A tryptophan sits between a proline and an aspartate on a loop of CutA, a divalent cation tolerance protein from Actinomycetes. That loop, with the neighbouring helices and strands, formed the site for the nanobody followed here. All the structures and binding effects below were predicted by computer, and none was measured in a lab.

The target sequence: MTEYVQVSTATPARDQAVELAKGAVRNRLAAGSQIIGPVVSVFWHLGEFGEGEEWRLLLTTTTERYPELEKYLLESHPWDNPEVIAVPLTAGAPRCLEWIQASVAPQSPA

The starting nanobody: AVQLQASGGGFVQPGGSLRLSCAASGFTVLFQIMNWFRQAPGKEREFVSEIDGLTGSTYYADSVKGRFTISRDNSKNTVYLQMNSLRAEDTATYYCAKEIKERGSSRTEYYWGQGTQVTVSS

Computed backbone of the complex, before any changes:
């Protein structure tokens, strides 16, 4: 079992992706995020082949924090059934992994 | 679970004002398109107003434009409808609604709140 994951979701507008990512990082649910877009999305919806424009969010966090990150994303996402998926990080530079762990540790307010 | 609680309805004379509130839970208004609809007895439910929680952009039915103002307070997860210069034809049950959005969908569906009655009469 890995201790770290990269989480991915997508939104139909850039400002939605930015605000969603900021919330995740501010609440220490993710160590950081990159937003890639616009990207072409190709999919099936209700039996229809579709194409659209989306912004993909990449978020890095720990396996321990993932359930709370997932909840945040599902509750906040502009779509009611969004793609929210995680892939394990099998390795990383030690200082990078340390940074991830420290960034998502719960902090007491000042 | 998505919940929408509309309140603030009541009895008012023509020319009067009311402010409706819609408290939301189970989702974040900031990321959603929020709506008011109304339904008079024997009529179909009709669109009144909408607001984009993120941008603050608004849109109004022609029948209420200039008299009604939709707004939101994202910190309270609440949407408002300020109704001024009320007329008898504004009498209806008013409903708060959240748009249901999915990837690729061109159809708009809604989660509906409980209605609040607005009666405009002499």
């Amino acid at each position: 079992m890995t201790e770290y994951v990269q989480v991915s979701t997508a939104t139909p507008a850039r400002d939605q992706a930015v605000e969603l990512a900021k919330g995740a990082v501010r609440n220490r649910l993710a160590a950081g995020s990159q937003i890639i877009g616009p990207v072409v999305s190709v999919f099936w919806h209700l039996g229809e082949f579709g194409e659209g424009e989306e912004w993909r969010l990449l978020l890095t966090t720990t396996t321990e924090r993932y359930p709370e990150l997932e909840k945040y994303l599902l509750e906040s996402h502009p779509w009611d059934n969004p793609e929210v998926i995680a892939v394990p990080l099998t390795a990383g530079a030690p200082r990078c992994l340390e940074w991830i762990q420290a960034s998502v540790a719960p902090q007491s307010p000042a | 679970a998505v919940q929408l609680q509309a309140s603030g309805g009541g009895f008012v004379q023509p020319g009067g004002s009311l402010r409706l509130s819609c408290a939301a839970s189970g989702f974040t208004v900031l990321f959603q398109i929020m709506n008011w609809f109304r339904q008079a007895p024997g009529k179909e439910r009709e669109f009144v107003s909408e607001i984009d929680g993120l941008t603050g952009s608004t849109y109004y039915a022609d029948s209420v434009k200039g008299r009604f103002t939709i707004s939101r307070d994202n910190s309270k997860n609440t949407v408002y409808l300020q109704m001024n210069s009320l007329r008898a034809e504004d009498t209806a049950t008013y409903y708060c609604a959240k748009e249901i959005k999915e990837r690729g969908s061109s159809r708009t569906e809604y989660y509906w709140g409980q209605g609040t009655q607005v009666t405009v009469s002499s």

Residues are numbered sequentially along each chain, without an antibody numbering scheme. Each round changed the parent sequence, meaning the best nanobody so far, and changes were carried forward only where noted.

## Round 1: F31W and I100M

The binder's F31, in CDR1, rested against target residues E19, L20 and S76, while I100 in CDR3 lay against CutA's D80. With F31W and I100M, predicted binding deteriorated sharply versus the parent sequence. No reliable pose emerged. Tryptophan may have been too bulky for the spot between the helices, though the methionine could also have been responsible.

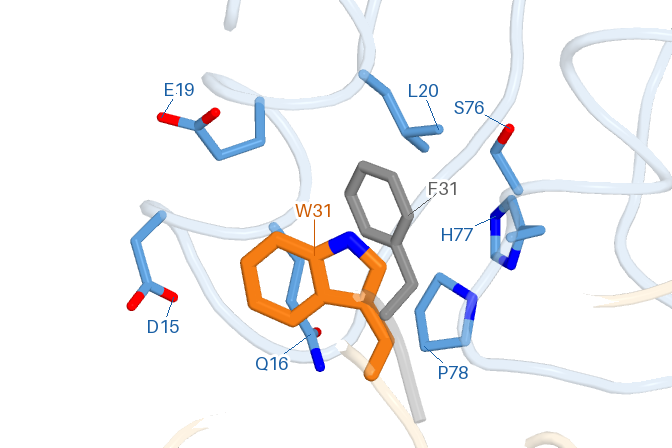
F31W near target E19, L20 and S76, with the old side chain in gray, the new one in orange and target residues in blue. These views use one predicted model apiece and draw its polar contacts as dashes; a bond that most other predictions lack is treated as absent in the text.

## Round 2: L54H and K101W

L54, in CDR2, covered D15, Q16 and E19 on a target helix. The binder's K101 touched CutA's W79 and hydrogen-bonded through its backbone to CutA's D80. The prediction for L54H with K101W was greatly reduced binding. The variant could not be placed with confidence, so contacts could not show which new ring was the problem.

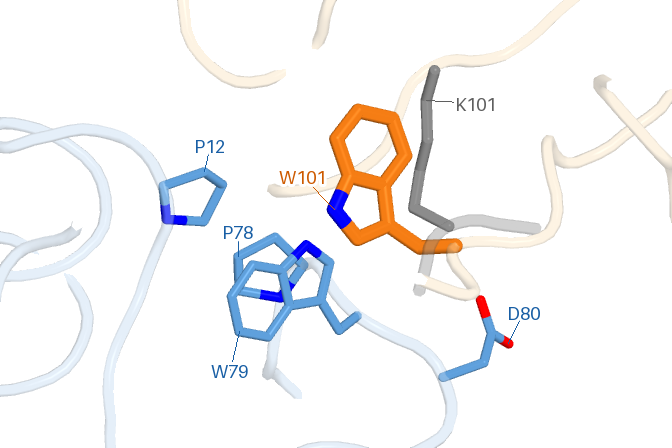
K101W, with the variant laid onto the earlier design's pose, near target P78, W79 and D80.

## Round 3: T28N and Q32L

In CDR1, T28 made a backbone hydrogen bond with target E75, and Q32 bonded to the backbone of target H77. For T28N with Q32L, computed binding was lower. N28 kept the backbone bond and added a bond to CutA's S76, L32 leaned on CutA's P78, and K101 lost touch with CutA's W79. A leucine side chain cannot replace glutamine's hydrogen bond, which may explain the drop.

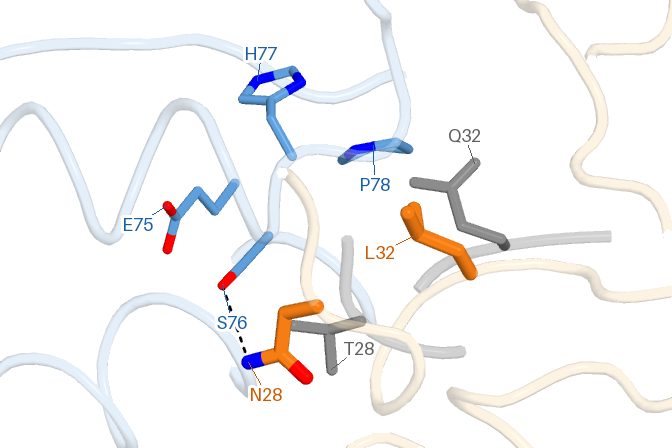
Q32L and T28N beside target E75, S76, H77 and P78.

## Round 4: T28V and R103N

T28V changed the residue bonded to target E75. R103N replaced a CDR3 arginine that lay against CutA's F43 and W79 and formed salt bridges with its E54 and E83. Modelled binding deteriorated badly, leaving no trustworthy pose. Asparagine is short and neutral, so it probably could not serve both the rings and the acids.

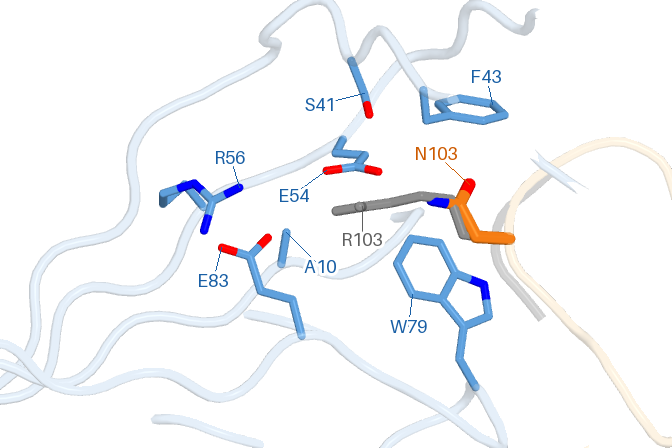
R103N among target F43, E54, W79 and E83.

## Round 5: F27T and E102D

The binder's F27 only grazed target E75, and its E102 rested on target H45. With F27T and E102D, predicted binding was enhanced, and both entered the parent sequence. D102 hydrogen-bonded to the backbone of CutA's D80 and N81, although K101 lost its contact with CutA's W79. The shorter acid may have fitted that loop well, but T27, still scarcely in contact, could have helped indirectly.

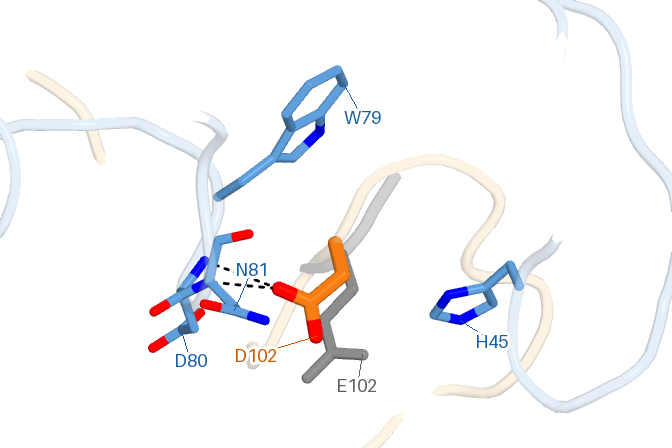
E102D near target H45, D80 and N81.

## Round 6: T28N and I100Y

In the new parent sequence, T28 hydrogen-bonded to target E75 and S76, and I100 still lay against target D80. For T28N with I100Y, expected binding was higher, and both were carried forward. N28 retained the backbone pairing with E75 and the S76 contacts, Y100 packed against D80, and the binder's D102 gained contacts with CutA's N81. Since N28 added no contact, the tyrosine may have helped by settling CDR3, though neither change was tested alone.

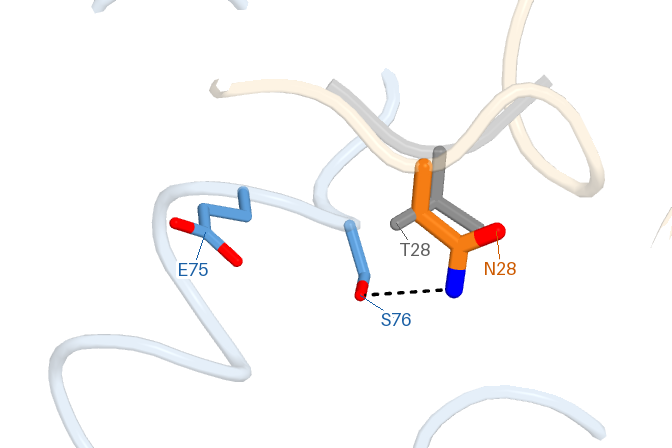
T28N next to target E75 and S76.

## Round 7: N28V and D102G

N28 hydrogen-bonded to target E75 and S76, while D102 touched target H45 and bonded to target N81. After N28V and D102G, predicted binding deteriorated steeply. V28 kept the backbone bond but lost S76, and G102 made almost no contact. The binder's K101 and R103 also lost backbone hydrogen bonds, suggesting that a flexible glycine loosened its neighbours.

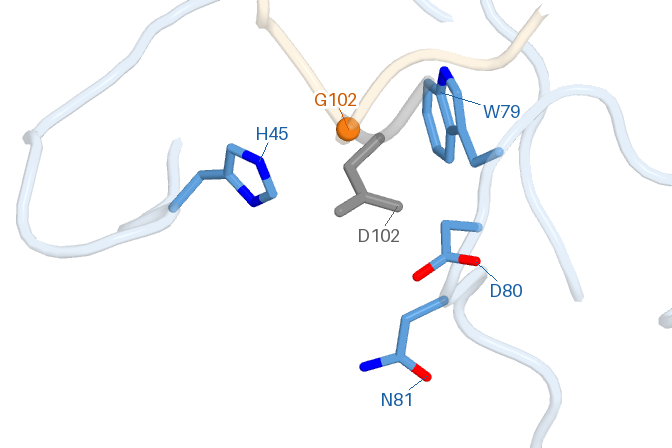
D102G near target H45, W79 and N81.

## Round 8: D102E and R103M

D102E lengthened the acid beside target H45 and N81, and R103M removed the charge paired with target E54 and E83. The computed verdict was much reduced binding, with no dependable pose. The starting design had accommodated E102, so suspicion fell on methionine, which can pack against rings but cannot form salt bridges.

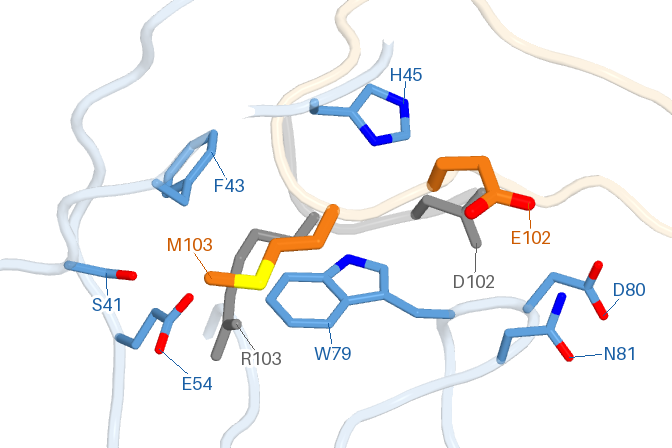
R103M and D102E with target F43, H45, E54, W79 and N81.

## Round 9: G26R and N28Y

The binder's G26 brushed target E75, and its N28 engaged both E75 and the adjacent S76. For G26R with N28Y, modelled binding was far lower. R26 found no lasting partner. Y28 touched both target residues but traded the hydrogen bond with S76 for one with E75, and D102 lost a bond to CutA's N81. The larger side chains may have nudged the binder out of position.

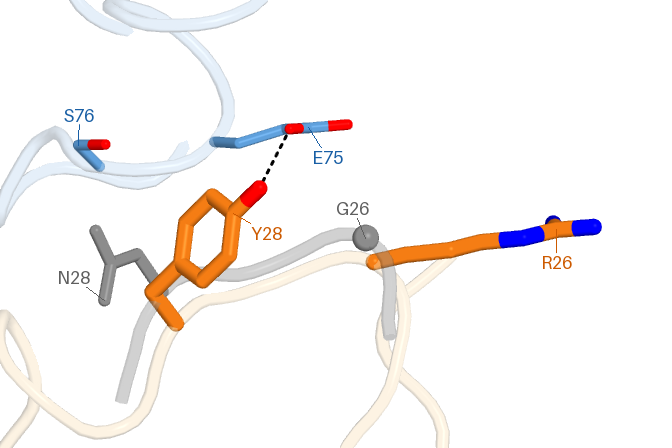
N28Y and G26R beside target E75 and S76.

## Round 10: L54S and K98N

L54 sat on target D15, Q16 and E19, and the binder's K98 formed a salt bridge with target D80. With L54S and K98N, predicted binding deteriorated severely, and the complex had no convincing arrangement. Serine offers little packing surface and asparagine has no charge, so either loss could have been responsible.

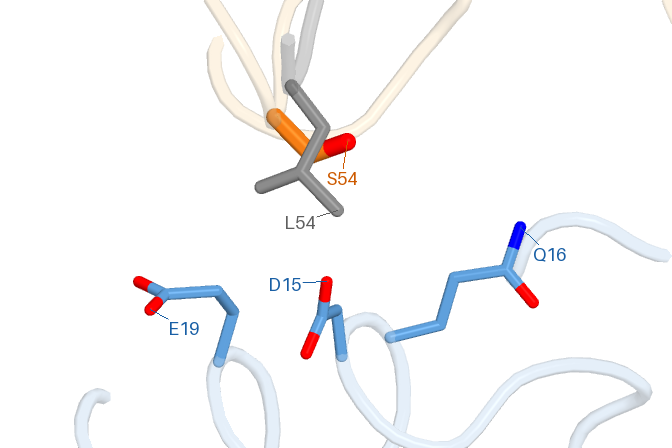
L54S facing target D15, Q16 and E19.

## Round 11: R103D and G104T

R103 bridged to target E54 and E83, while its neighbour G104 skimmed target F43 and H45. R103D with G104T was predicted to reduce binding greatly. No reliable pose was found. An aspartate would probably be repelled by those glutamates, and threonine may also have restricted a bend that glycine allowed.

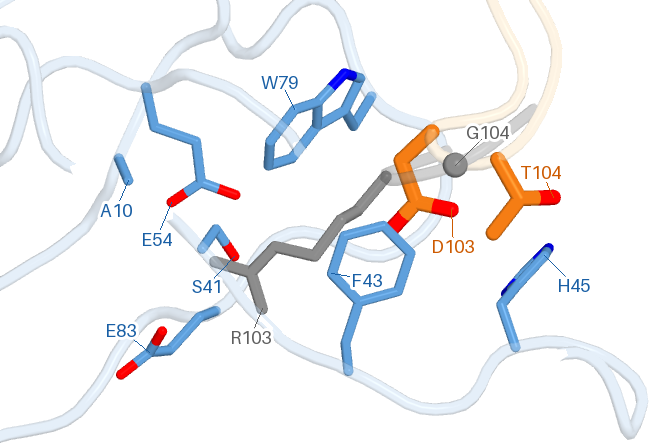
R103D and G104T among target F43, H45, E54 and E83.

## Round 12: T27F and D102G

T27F restored the original phenylalanine at a position just reaching target E75, and D102G removed the side chain contacting target H45 and N81. Computed binding was far lower, with the binder's placement uncertain. Both variants carrying G102 had now fared badly, which suggested a need for a side chain there.

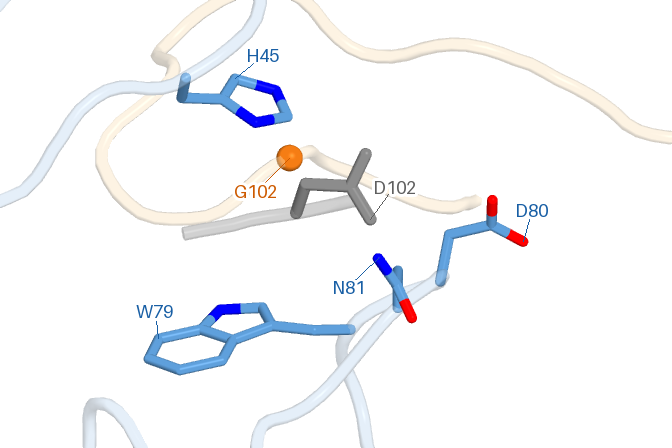
D102G beside target H45, D80 and N81.

## Round 13: G26L and S105T

The binder's G26 and S105 made only glancing contact with target E75 and H45, respectively. With G26L and S105T, predicted binding held steady, and the parent sequence stayed as it was. Both new residues remained at the fringe, where there was presumably spare room but little to gain.

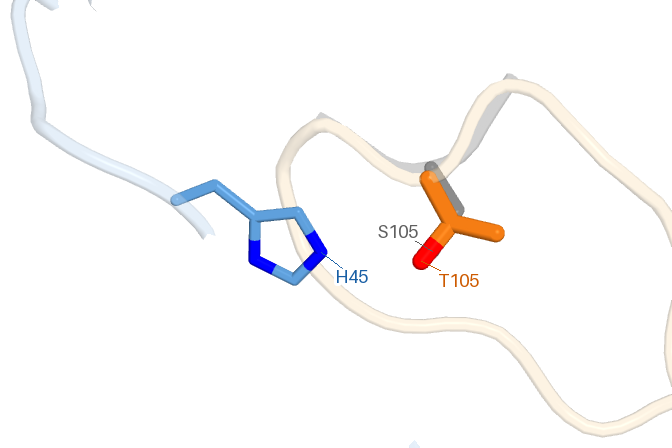
S105T near target H45.

## Round 14: D102E and S106T

D102 packed against target H45 and N81 and bonded to N81's backbone and side chain, while the binder's S106 had no consistent contact. The prediction for D102E with S106T was enhanced binding, and both were kept. E102 retained the H45 packing and the bond to N81's side chain, and T106 found no steady partner. These contacts did not explain the gain, but the reversal cautioned against crediting round 5 to aspartate alone.

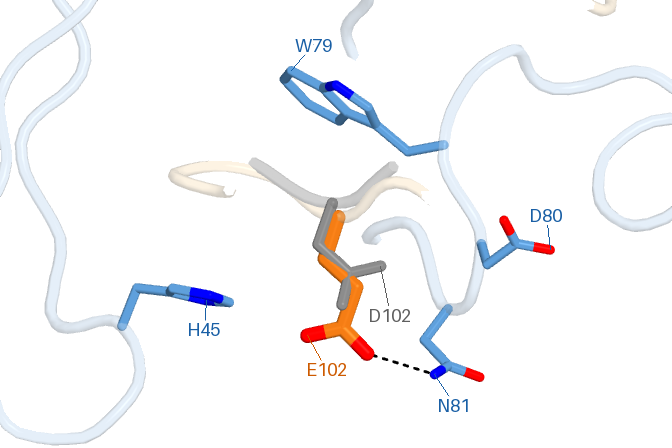
D102E near target H45 and N81.

## Round 15: L54V and Y111F

L54 covered target D15, Q16 and E19, and the binder's Y111 both touched and hydrogen-bonded to target D80. For L54V with Y111F, expected binding was much lower. V54 hardly reached the helix, and F111 kept its packing without the bond. D80 also lost its salt bridge to the binder's K98 and its backbone pairing with the binder's K101. Small trims had apparently disturbed both patches.

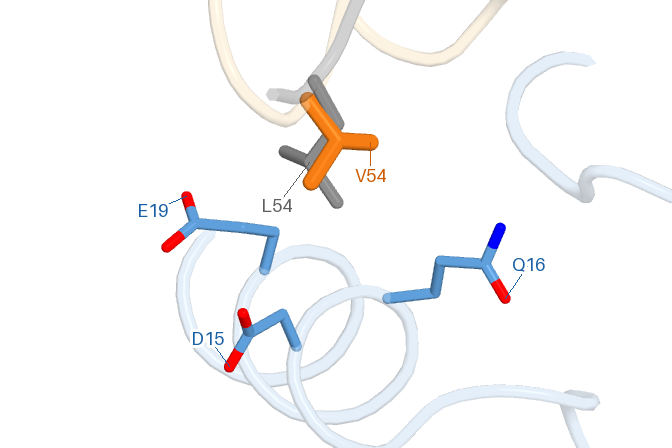
L54V facing target D15, Q16 and E19.

## Round 16: T55R and K101Y

The binder's T55 lay just within reach of target D15, and K101 held target D80 through its backbone. With T55R and K101Y, modelled binding deteriorated. R55 gained a salt bridge to D15, and Y101 paired with the backbone of CutA's P78 and D80. However, K98 lost its salt bridge, and Y100 and E102 lost their bonds to CutA's N81. Those CDR3 losses seemed to outweigh the additions.

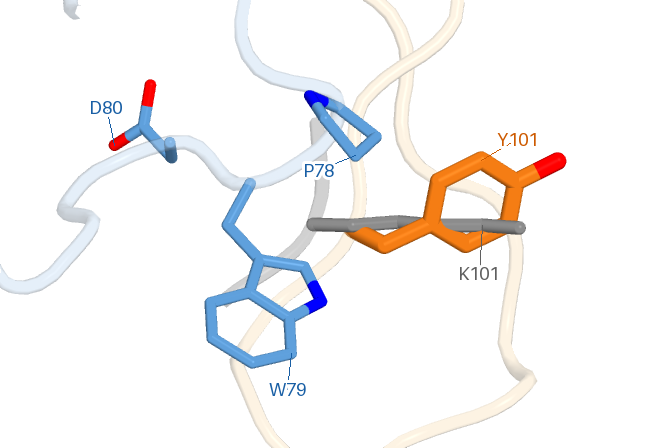
K101Y beside target P78, W79 and D80.

## Round 17: G26A and L54N

G26 grazed target E75, while L54 lay across target D15, Q16 and E19. G26A with L54N was computed to reduce binding drastically, and no credible pose remained. Position 26 had tolerated leucine, making N54 the likelier cause. Although those helix residues are polar, their carbon portions may favor a nonpolar partner.

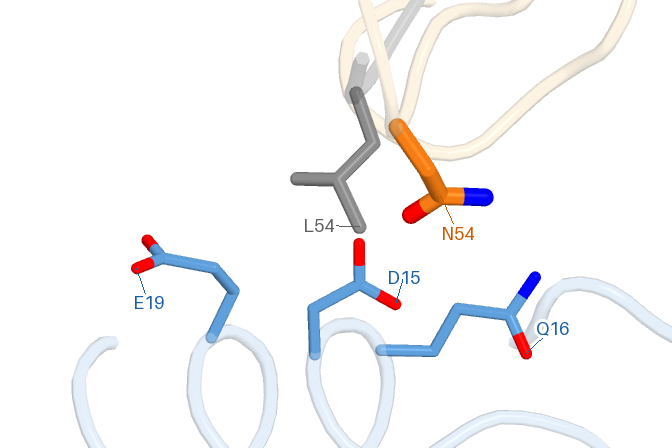
L54N, with the variant laid onto the earlier design's pose, near target D15, Q16 and E19.

## Round 18: Y100R and R103Q

Y100 by now hydrogen-bonded to target N81 as well as touching target D80, and R103 still held its aromatic and acidic partners. For Y100R with R103Q, predicted binding was far lower. R100 exchanged the N81 bond for a salt bridge with D80. Q103 packed against CutA's F43 and W79 and hydrogen-bonded to its S41 and E54, but made no salt bridges. This hinted that neutral contacts could not replace the charge at 103, though R100 may have contributed.

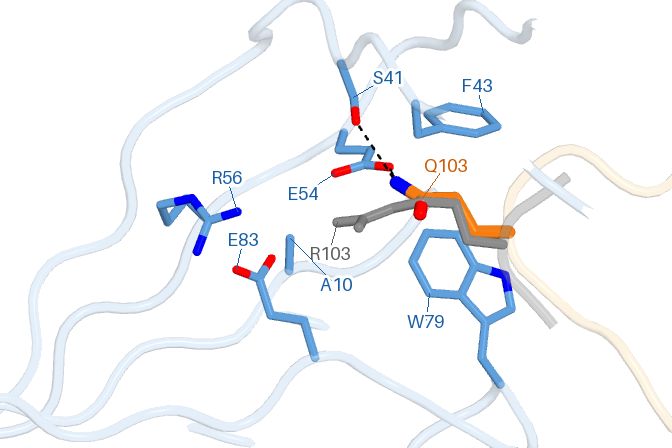
R103Q among target S41, F43, E54, W79 and E83.

## Round 19: F31I and R103L

F31I removed the ring resting on target E19, L20 and S76, and R103L replaced the arginine paired with target E54 and E83. Predicted binding deteriorated heavily, with no secure pose. Leucine would probably leave those acids uncompensated, while isoleucine may have fitted the helices less well than a flat ring.

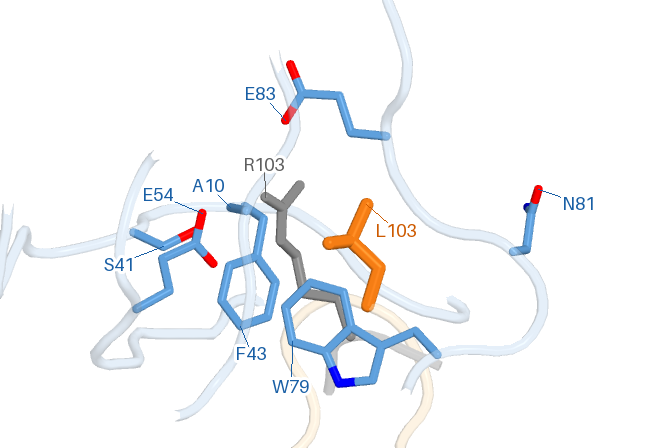
R103L among target F43, E54, W79 and E83.

## The final design

The best design came from round 14, and its predicted binding was far better than the starting nanobody's, with a confidently modelled interface. It carried F27T, T28N, I100Y and S106T, with position 102 back at its original glutamate.

The final sequence: AVQLQASGGGFVQPGGSLRLSCAASGTNVLFQIMNWFRQAPGKEREFVSEIDGLTGSTYYADSVKGRFTISRDNSKNTVYLQMNSLRAEDTATYYCAKEYKERGSTRTEYYWGQGTQVTVSS

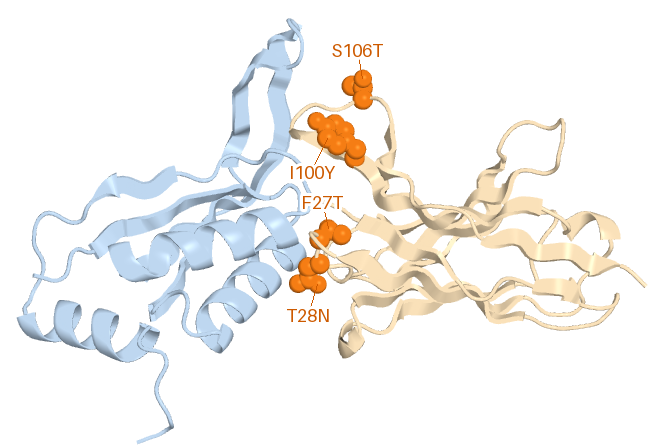
The whole final complex, with the target in pale blue, the binder in pale orange and the side chains that differ from the start as orange spheres.

## What CutA wanted from a binder

Because changes came in pairs, preferences at single positions remained inferences. The predictions most consistently favored arginine at binder position 103, long enough to lie against CutA's F43 and W79 and charged to meet its E54 and E83. They also favored leucine at 54 against the target helix and, on thinner evidence, phenylalanine at 31.

Around CutA's D80 and N81, the favored binder offered a polar network: lysine at 98, tyrosines at 100 and 111, the backbone of K101, and either acid at 102. In CDR1, N28 and Q32 supplied hydrogen bonds to the target's stretch from E75 to H77.

The predictions argued against neutral or acidic residues at 103, smaller or polar ones at 54, glycine at 102, large rings at 101, and valine or tyrosine at 28. Fringe positions such as 105 and 106 appeared to tolerate modest changes, whereas new salt bridges did not pay off when existing CDR3 contacts were lost alongside them.